The target is a DUF2787 domain-containing protein from Gammaproteobacteria, and the sequence used here may be a single domain of it. The binding site runs along a helix and spreads onto neighbouring strands and loops, mixing hydrophobic side chains with charged ones.

Target sequence: MNSVITRYECISLSQNLQSYISALIDLAAVPEHAERIALNFRHSAYHANKKGPHPLEVHLTRLDNSQVWKITTMTSFAFPDDSSSELEVELYFNFNHQWFYQPDIDRCELNRPEVIDLFHSWQRALLKVFRTGGFDSFAISTINRSAQTTA

The starting design, a 65-residue minibinder: MSLAEILRKSYKTELELFSAILQFMKSLSEEEAREFFEEVRREFKKNNPKFWKRYSKYLEARFDP

The predicted pose of the binder on its target:
Amino acid sequence: MNSVITRYECISLSQNLQSYISALIDLAAVPEHAERIALNFRHSAYHANKKGPHPLEVHLTRLDNSQVWKITTMTSFAFPDDSSSELEVELYFNFNHQWFYQPDIDRCELNRPEVIDLFHSWQRALLKVFRTGGFDSFAISTINRSAQTTA
Amino acid sequence: MSLAEILRKSYKTELELFSAILQFMKSLSEEEAREFFEEVRREFKKNNPKFWKRYSKYLEARFDP
Repeated sequence: MNSVITRYECISLSQNLQSYISALIDLAAVPEHAERIALNFRHSAYHANKKGPHPLEVHLTRLDNSQVWKITTMTSFAFPDDSSSELEVELYFNFNHQWFYQPDIDRCELNRPEVIDLFHSWQRALLKVFRTGGFDSFAISTINRSAQTTA
Repeated sequence: MSLAEILRKSYKTELELFSAILQFMKSLSEEEAREFFEEVRREFKKNNPKFWKRYSKYLEARFDP
């Protein structure tokens, strides 16, 4: 069974969100040698009518050769206005580098109280989407790292 | 001048304003917080619709079960 780390310095993931994500990793049958994955969650009608849950992308890295995953980023996307044909980043939380980004705001530290407040409010809204089955399309991609290192 | 108007005019950044409104709502009973949220809705839909469009769902999530 896969599990997801919930404690990220200044931010804690809810146990319910961890459970939803870990269950989807289990269902996807991720190869044992995969070290990095991206999860993509969508509400298929959002692209057509700009209503309903916004697309969510979650990046995770496997710890060692275990079944334990660490979230590196969480990203929400949105159309910036009714006339736009292109999705843009709405919210970007980077747990690896400990920073936050939102349109019209330069990146800032994750540990700012107002960023922590926003994450918890966003997570509460997100849990409602998971609980009510609001995402109707899911994709998992593996990233087979060969040549690139972070050091 | 209403408290919502005072908060809107005391703003430093949108994110700090969001946090201030959220923290004030958390200090209230659920009934009081709902009344205040409606005051915020009226004030911000009129006078800062960009803020309202961006943050209202995260303020409203306070009332989700």

The binder's second helix lies against target residues E114, V115, D117 and L118. Its fourth helix and tail reach from the target's D104, past L91 and W122, to R124 and K128. All structures and binding outcomes here are computer predictions, not measurements. Each variant edits the best binder so far, called the current lead.

## Variant 1: L15Y and K57Y

With L15Y and K57Y, predicted affinity falls far below that of the starting design. The binder's L15 normally nestles against target E114, V115 and L118, while K57 hydrogen-bonds to target H54 and forms a salt bridge with E90. The variant cannot be placed reliably. Crowding at position 15 or the lost charge at 57 could be responsible.

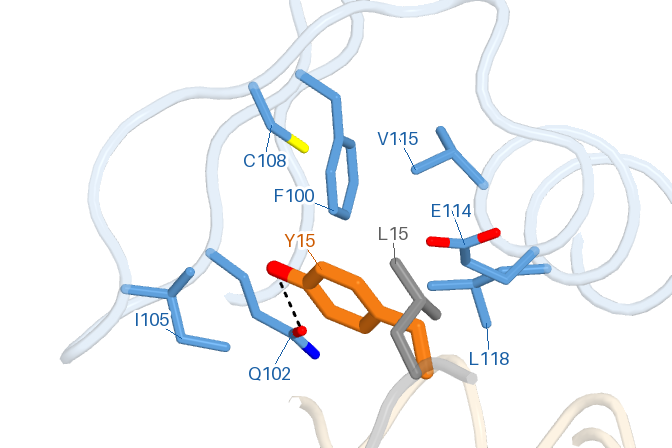
L15Y near target F100, I105, V115 and L118, with the old side chain gray, the new one orange and target residues blue. In every panel, a dashed line is a polar contact in that particular model; the description keeps to bonds found in a majority of the models.

## Variant 2: D64L

D64L scores about level with the current lead and is not kept. Leucine gives up the salt bridge to target K128 but still rests against that residue and retains the backbone hydrogen bond to target R124. Elsewhere, binder L15 gains contact with target F100, and binder Y58 loses its hydrogen bond to target E90. The salt bridge appears dispensable.

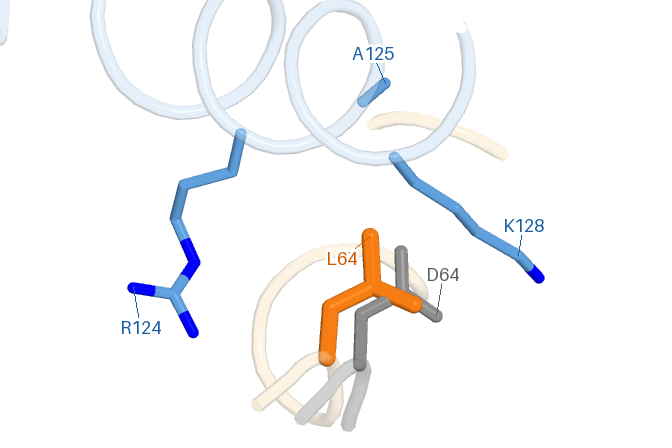
D64L beside target R124, A125 and K128.

## Variant 3: L15W and R62E

Combining L15W with R62E gives a much poorer predicted binder, with no dependable binding geometry. Tryptophan may be too large for leucine's place against target V115 and L118. The binder's R62 only grazes target R124, but its charge reversal could also contribute.

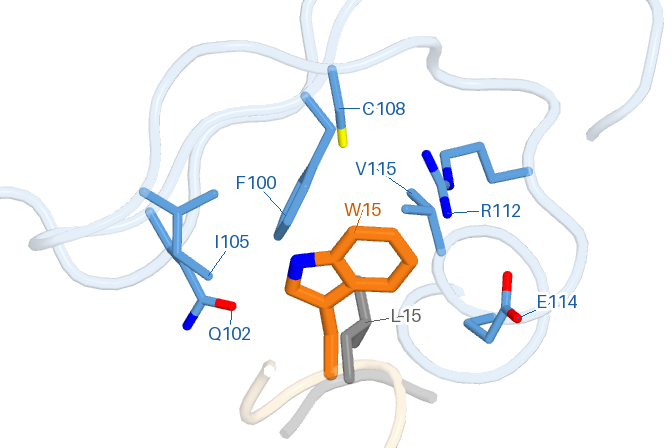
L15W among target residues including F100, I105, E114 and V115.

## Variant 4: E16D

Predicted affinity is lower with E16D. The binder's glutamate leans against target E114 despite their shared negative charge. The shorter aspartate gains a salt bridge to target R112, yet loses that packing while staying near E114's charge. Binder L15 also loses touch with target V115, and binder S19 sits less snugly against target D117, so looser packing may outweigh the new ion pair.

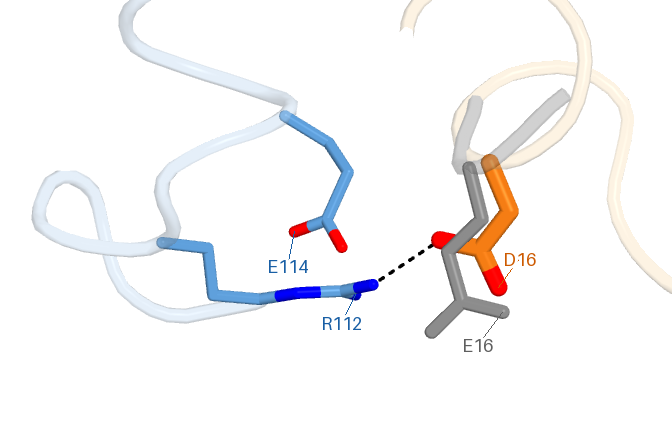
E16D with target R112 and E114.

## Variant 5: E16Q and Y58K

The modelled interface deteriorates sharply with E16Q and Y58K, and no trustworthy complex emerges. Glutamine removes the like charge near target E114. Lysine, however, replaces a tyrosine that lies against target L91, L118, S121 and W122 and hydrogen-bonds to E90. A charge on that largely hydrophobic surface is a plausible problem, though neither edit is tested alone.

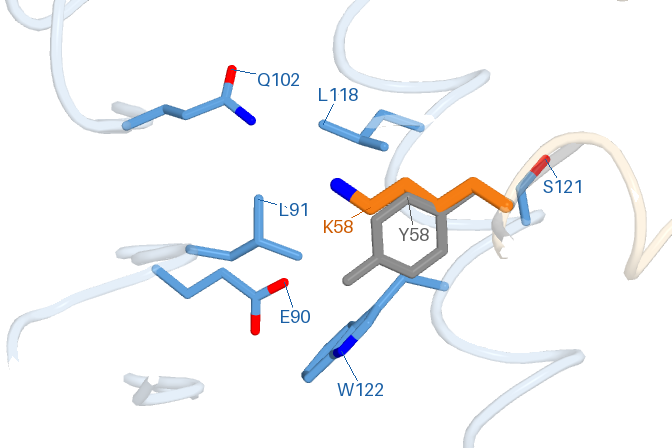
Y58K, laid onto the earlier design's pose, with target E90, L91, L118 and W122.

## Variant 6: Q23M

Q23M scores below the current lead. The binder's glutamine hydrogen-bonds to target D117, whereas methionine has no donor to offer and only brushes it. This suggests that the carboxylate prefers a polar partner. The bond from binder Y58 to target E90 also disappears, although it does so with D64L at no evident cost.

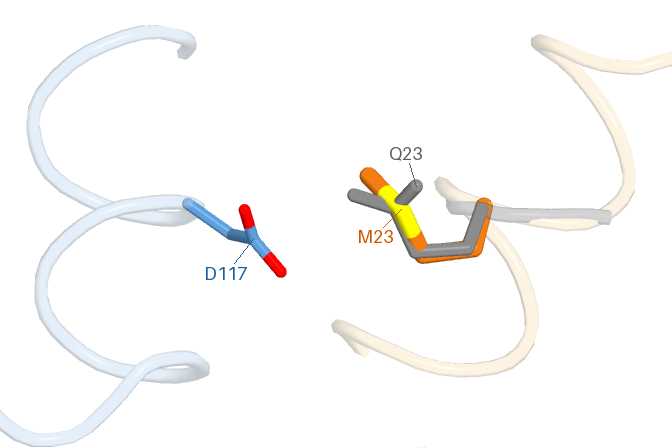
Q23M next to target D117.

## Variant 7: Y58M and P65Q

Predicted affinity falls steeply with Y58M and P65Q. The binder's placement becomes uncertain, leaving only the old contacts as a guide. Its P65 sits at the fringe, near target R124 and R131, while Y58 spreads across target L91, L118 and W122. Flexible methionine may be a poor substitute for the flat ring, but the proline edit cannot be ruled out.

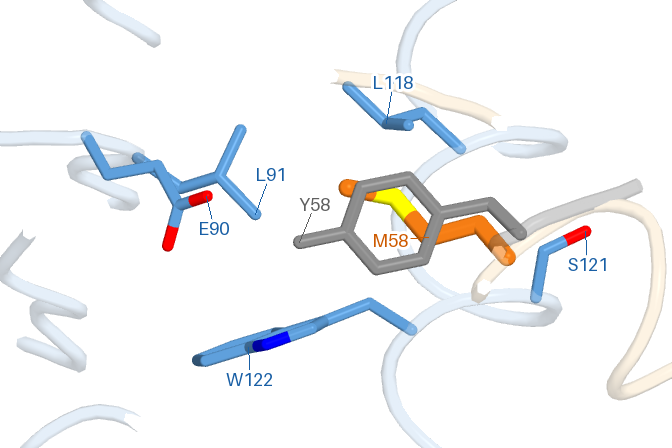
Y58M facing target E90, L91, L118, S121 and W122.

## Variant 8: K45E

K45E makes a far better predicted binder and becomes the current lead. Position 45 lies in the binder's third helix, where neither lysine nor glutamate makes lasting contact with the target, so the contacts do not explain the gain. One possibility is that an acidic residue in this lysine- and arginine-rich stretch steadies the binder's own fold.

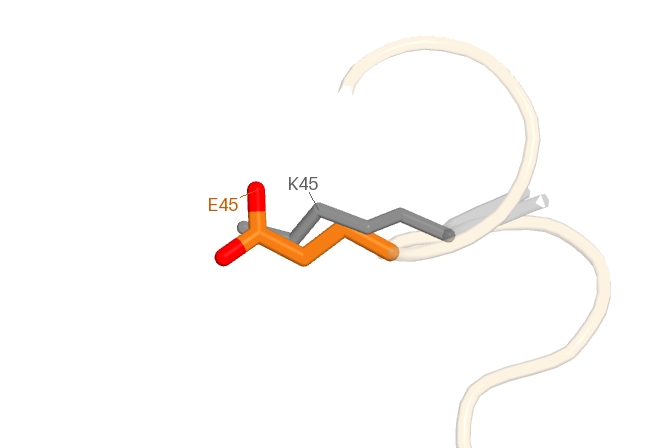
K45E, with no target residue close enough to be drawn.

## Variant 9: F18W and S19A

Adding F18W and S19A to the K45E design leaves predicted affinity much lower. In the binder's second helix, tryptophan keeps phenylalanine's contacts with target D117 and L118 and also reaches S121. Alanine still touches target E114 but loses serine's packing and hydrogen bond with D117. Binder Y55 also parts from target L118, and binder Y58 loses its bond to E90. Both the missing hydroxyl and the bigger ring could be disruptive.

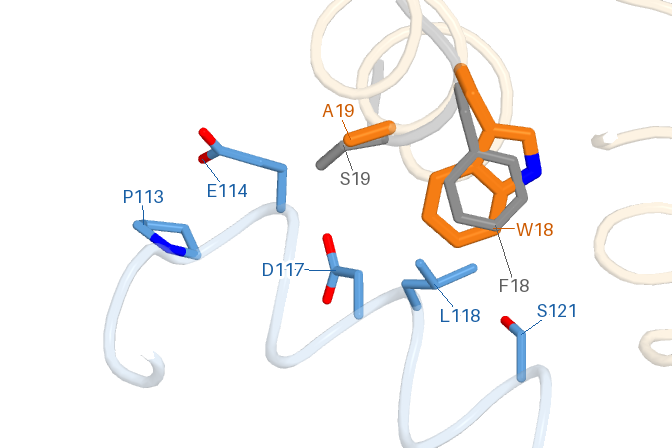
F18W and S19A along target E114, D117, L118 and S121.

## Variant 10: L15T

L15T is a poorer predicted binder than the current lead. Leucine here touches target I105, E114, V115 and L118. The smaller threonine finds a hydrogen bond to target Q102 but no longer reaches I105 or V115. The polar bond apparently does not repay the lost hydrophobic contact.

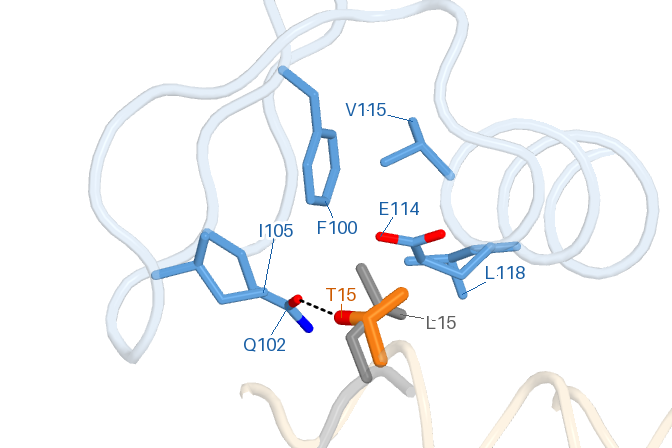
L15T with target Q102, I105, V115 and L118.

## Variant 11: Q23R and R62V

Predicted affinity rises with Q23R and R62V, and both join K45E in the current lead. Arginine at binder position 23 turns the hydrogen bond with target D117 into a salt bridge. Valine at 62 keeps the bond to target R124, which runs through the backbone. The new charge pair is an appealing explanation, but removing a positive charge near R124 could help too.

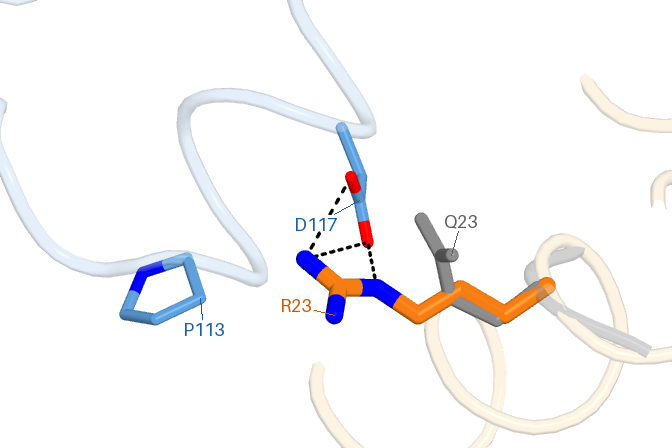
Q23R beside target P113 and D117.

## Variant 12: F18Y and P65Y

Together, F18Y and P65Y score below the new current lead. Tyrosine at 18 stays against target L118, adds contact with D117 and hydrogen-bonds to S121, while tyrosine at 65 remains as peripheral as proline. Meanwhile, binder Y58 loses its bond to target E90 and its contact with A125. The added hydroxyl at 18 may unsettle Y58, which also uses target S121, though the two edits cannot be separated.

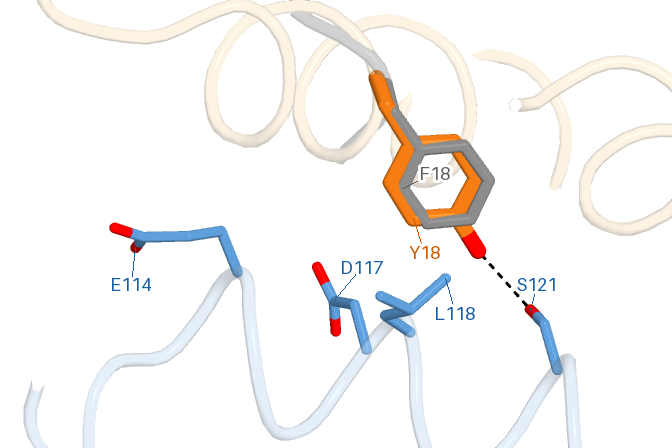
F18Y near target E114, D117, L118 and S121.

## Variant 13: L15V and S19Y

L15V with S19Y sends predicted affinity far lower, and the complex cannot be modelled with confidence. Valine is probably too short to cover leucine's patch, which now includes target F100 as well as I105, V115 and L118. Tyrosine may also struggle to fit where the binder's small serine meets target E114 and D117.

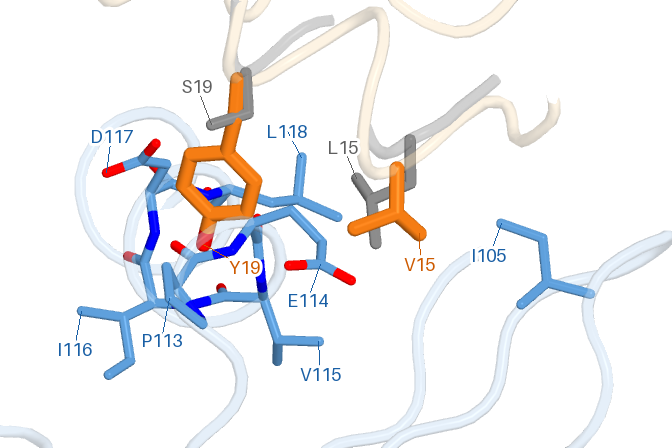
L15V and S19Y, laid onto the earlier design's pose, with target I105, E114, V115, D117 and L118.

## Variant 14: R54I and D64W

R54I and D64W leave predicted affinity essentially unchanged, and neither is carried forward. Isoleucine forfeits arginine's salt bridge to target D104 and its hydrogen bond to the backbone of P103. Tryptophan trades the salt bridge with target K128 for packing against A125 and K128, keeping the backbone bond to R124. Binder L15 and Y58 shed some contacts too. Either the lost interactions matter little or the new packing offsets them.

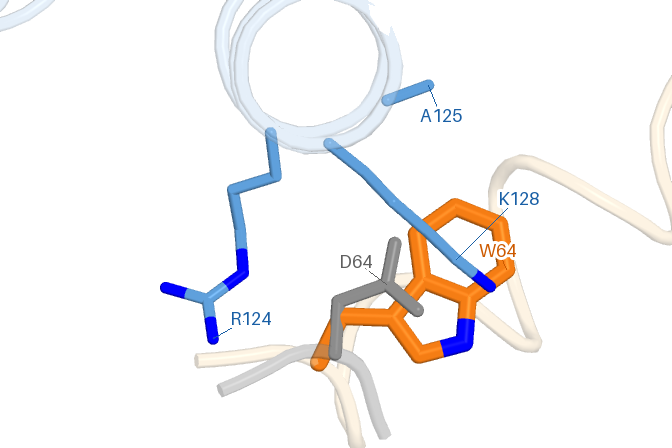
D64W alongside target R124, A125 and K128.

## Variant 15: S19E and L22M

With S19E and L22M, the modelled interface deteriorates badly, and no reliable arrangement is found. Both original binder residues lie against target D117. Glutamate at 19 would push a longer, negative side chain toward the target's acidic E114 and D117, so repulsion and crowding are likely. Methionine's share is unknown.

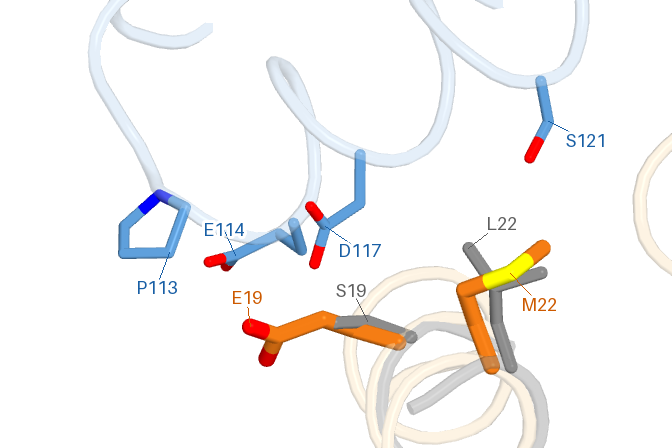
S19E and L22M opposite target P113, E114, D117 and S121.

## Variant 16: S19F and A61E

The pairing of S19F and A61E scores far below the current lead, and its position on the target is unresolved. Phenylalanine adds bulk and cannot reproduce serine's hydrogen bond to target D117. Binder A61 has a backbone bond to target R124 that glutamate could in principle keep, though the larger, charged side chain may carry its own cost.

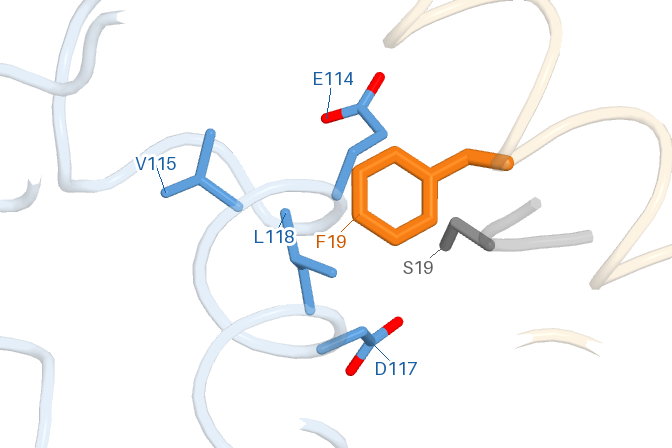
S19F with target E114, V115, D117 and L118.

## Variant 17: L15Q

L15Q alone produces a large fall in predicted affinity. Glutamine still touches target F100, I105 and E114 and adds a hydrogen bond to Q102, but it loses V115 and L118. Binder Y58 also slips away from target A125. As with threonine, a polar group seems a poor exchange for leucine's hydrophobic fit.

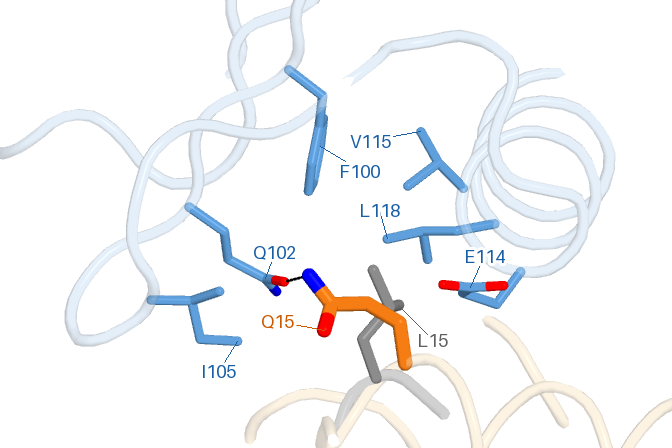
L15Q among target F100, Q102, I105, V115 and L118.

## Variant 18: Y58W

Y58W yields a much poorer predicted binder. Tryptophan still meets target L91, L118 and W122, but it touches E90 without hydrogen-bonding and loses S121 and A125. Binder E16 also stops resting against target E114. Since other variants lose the E90 bond without a penalty, the larger ring's fit is the likelier problem.

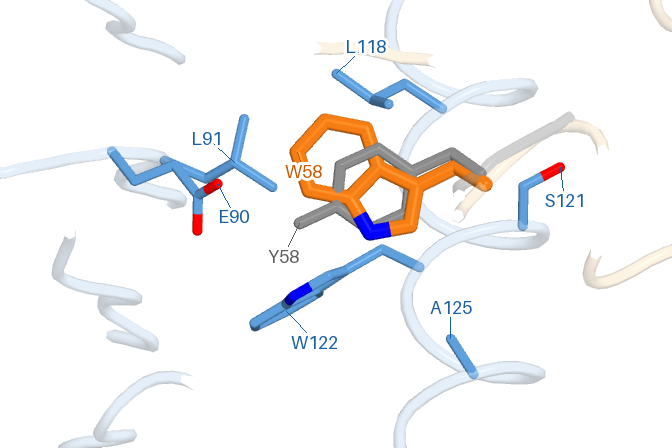
Y58W against target E90, L91, L118, S121, W122 and A125.

## The final design

The best design overall is variant 11, which carries Q23R, K45E and R62V. It scores far above the starting design, and its interface is predicted with confidence.

Final sequence: MSLAEILRKSYKTELELFSAILRFMKSLSEEEAREFFEEVRREFEKNNPKFWKRYSKYLEAVFDP

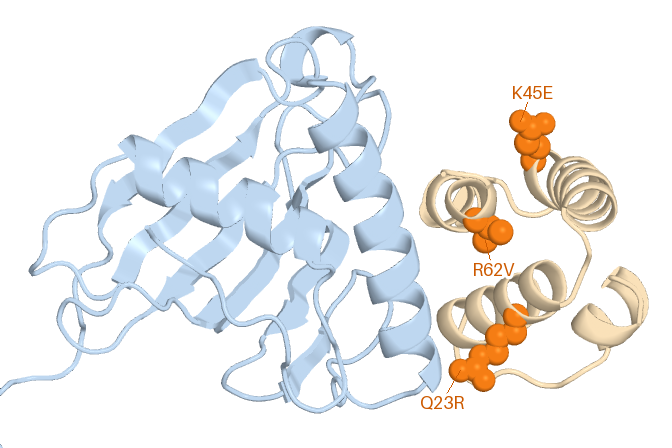
The final complex, with the target pale blue, the binder pale orange and the side chains changed by Q23R, K45E and R62V as orange spheres.

## What this target wants

The predictions favor a hydrophobic core built around binder L15 and Y58. Leucine covers target F100, I105, V115 and L118, while tyrosine lies across L91, L118, S121, W122 and A125. Single edits argue against polar residues at 15 and a larger ring at 58, and every paired variant that changes either position also scores far lower.

Around the target's acidic D117, the favored binder residues are a small serine at 19 and a hydrogen-bond donor at 23, with arginine there in the best design. Phenylalanine at 18 is worth keeping against target L118. Larger rings at 18, and alanine, bulky or acidic residues at 19, look best avoided, although that evidence comes entirely from paired edits.

The binder's edge appears more forgiving, with positions 54, 62 and 64 accepting hydrophobic replacements in the variants tried. Away from the interface, glutamate at 45 brings the largest predicted gain. Across the site, the predictions favor preserving the core's close fit over adding a hydrogen bond or salt bridge that disturbs it.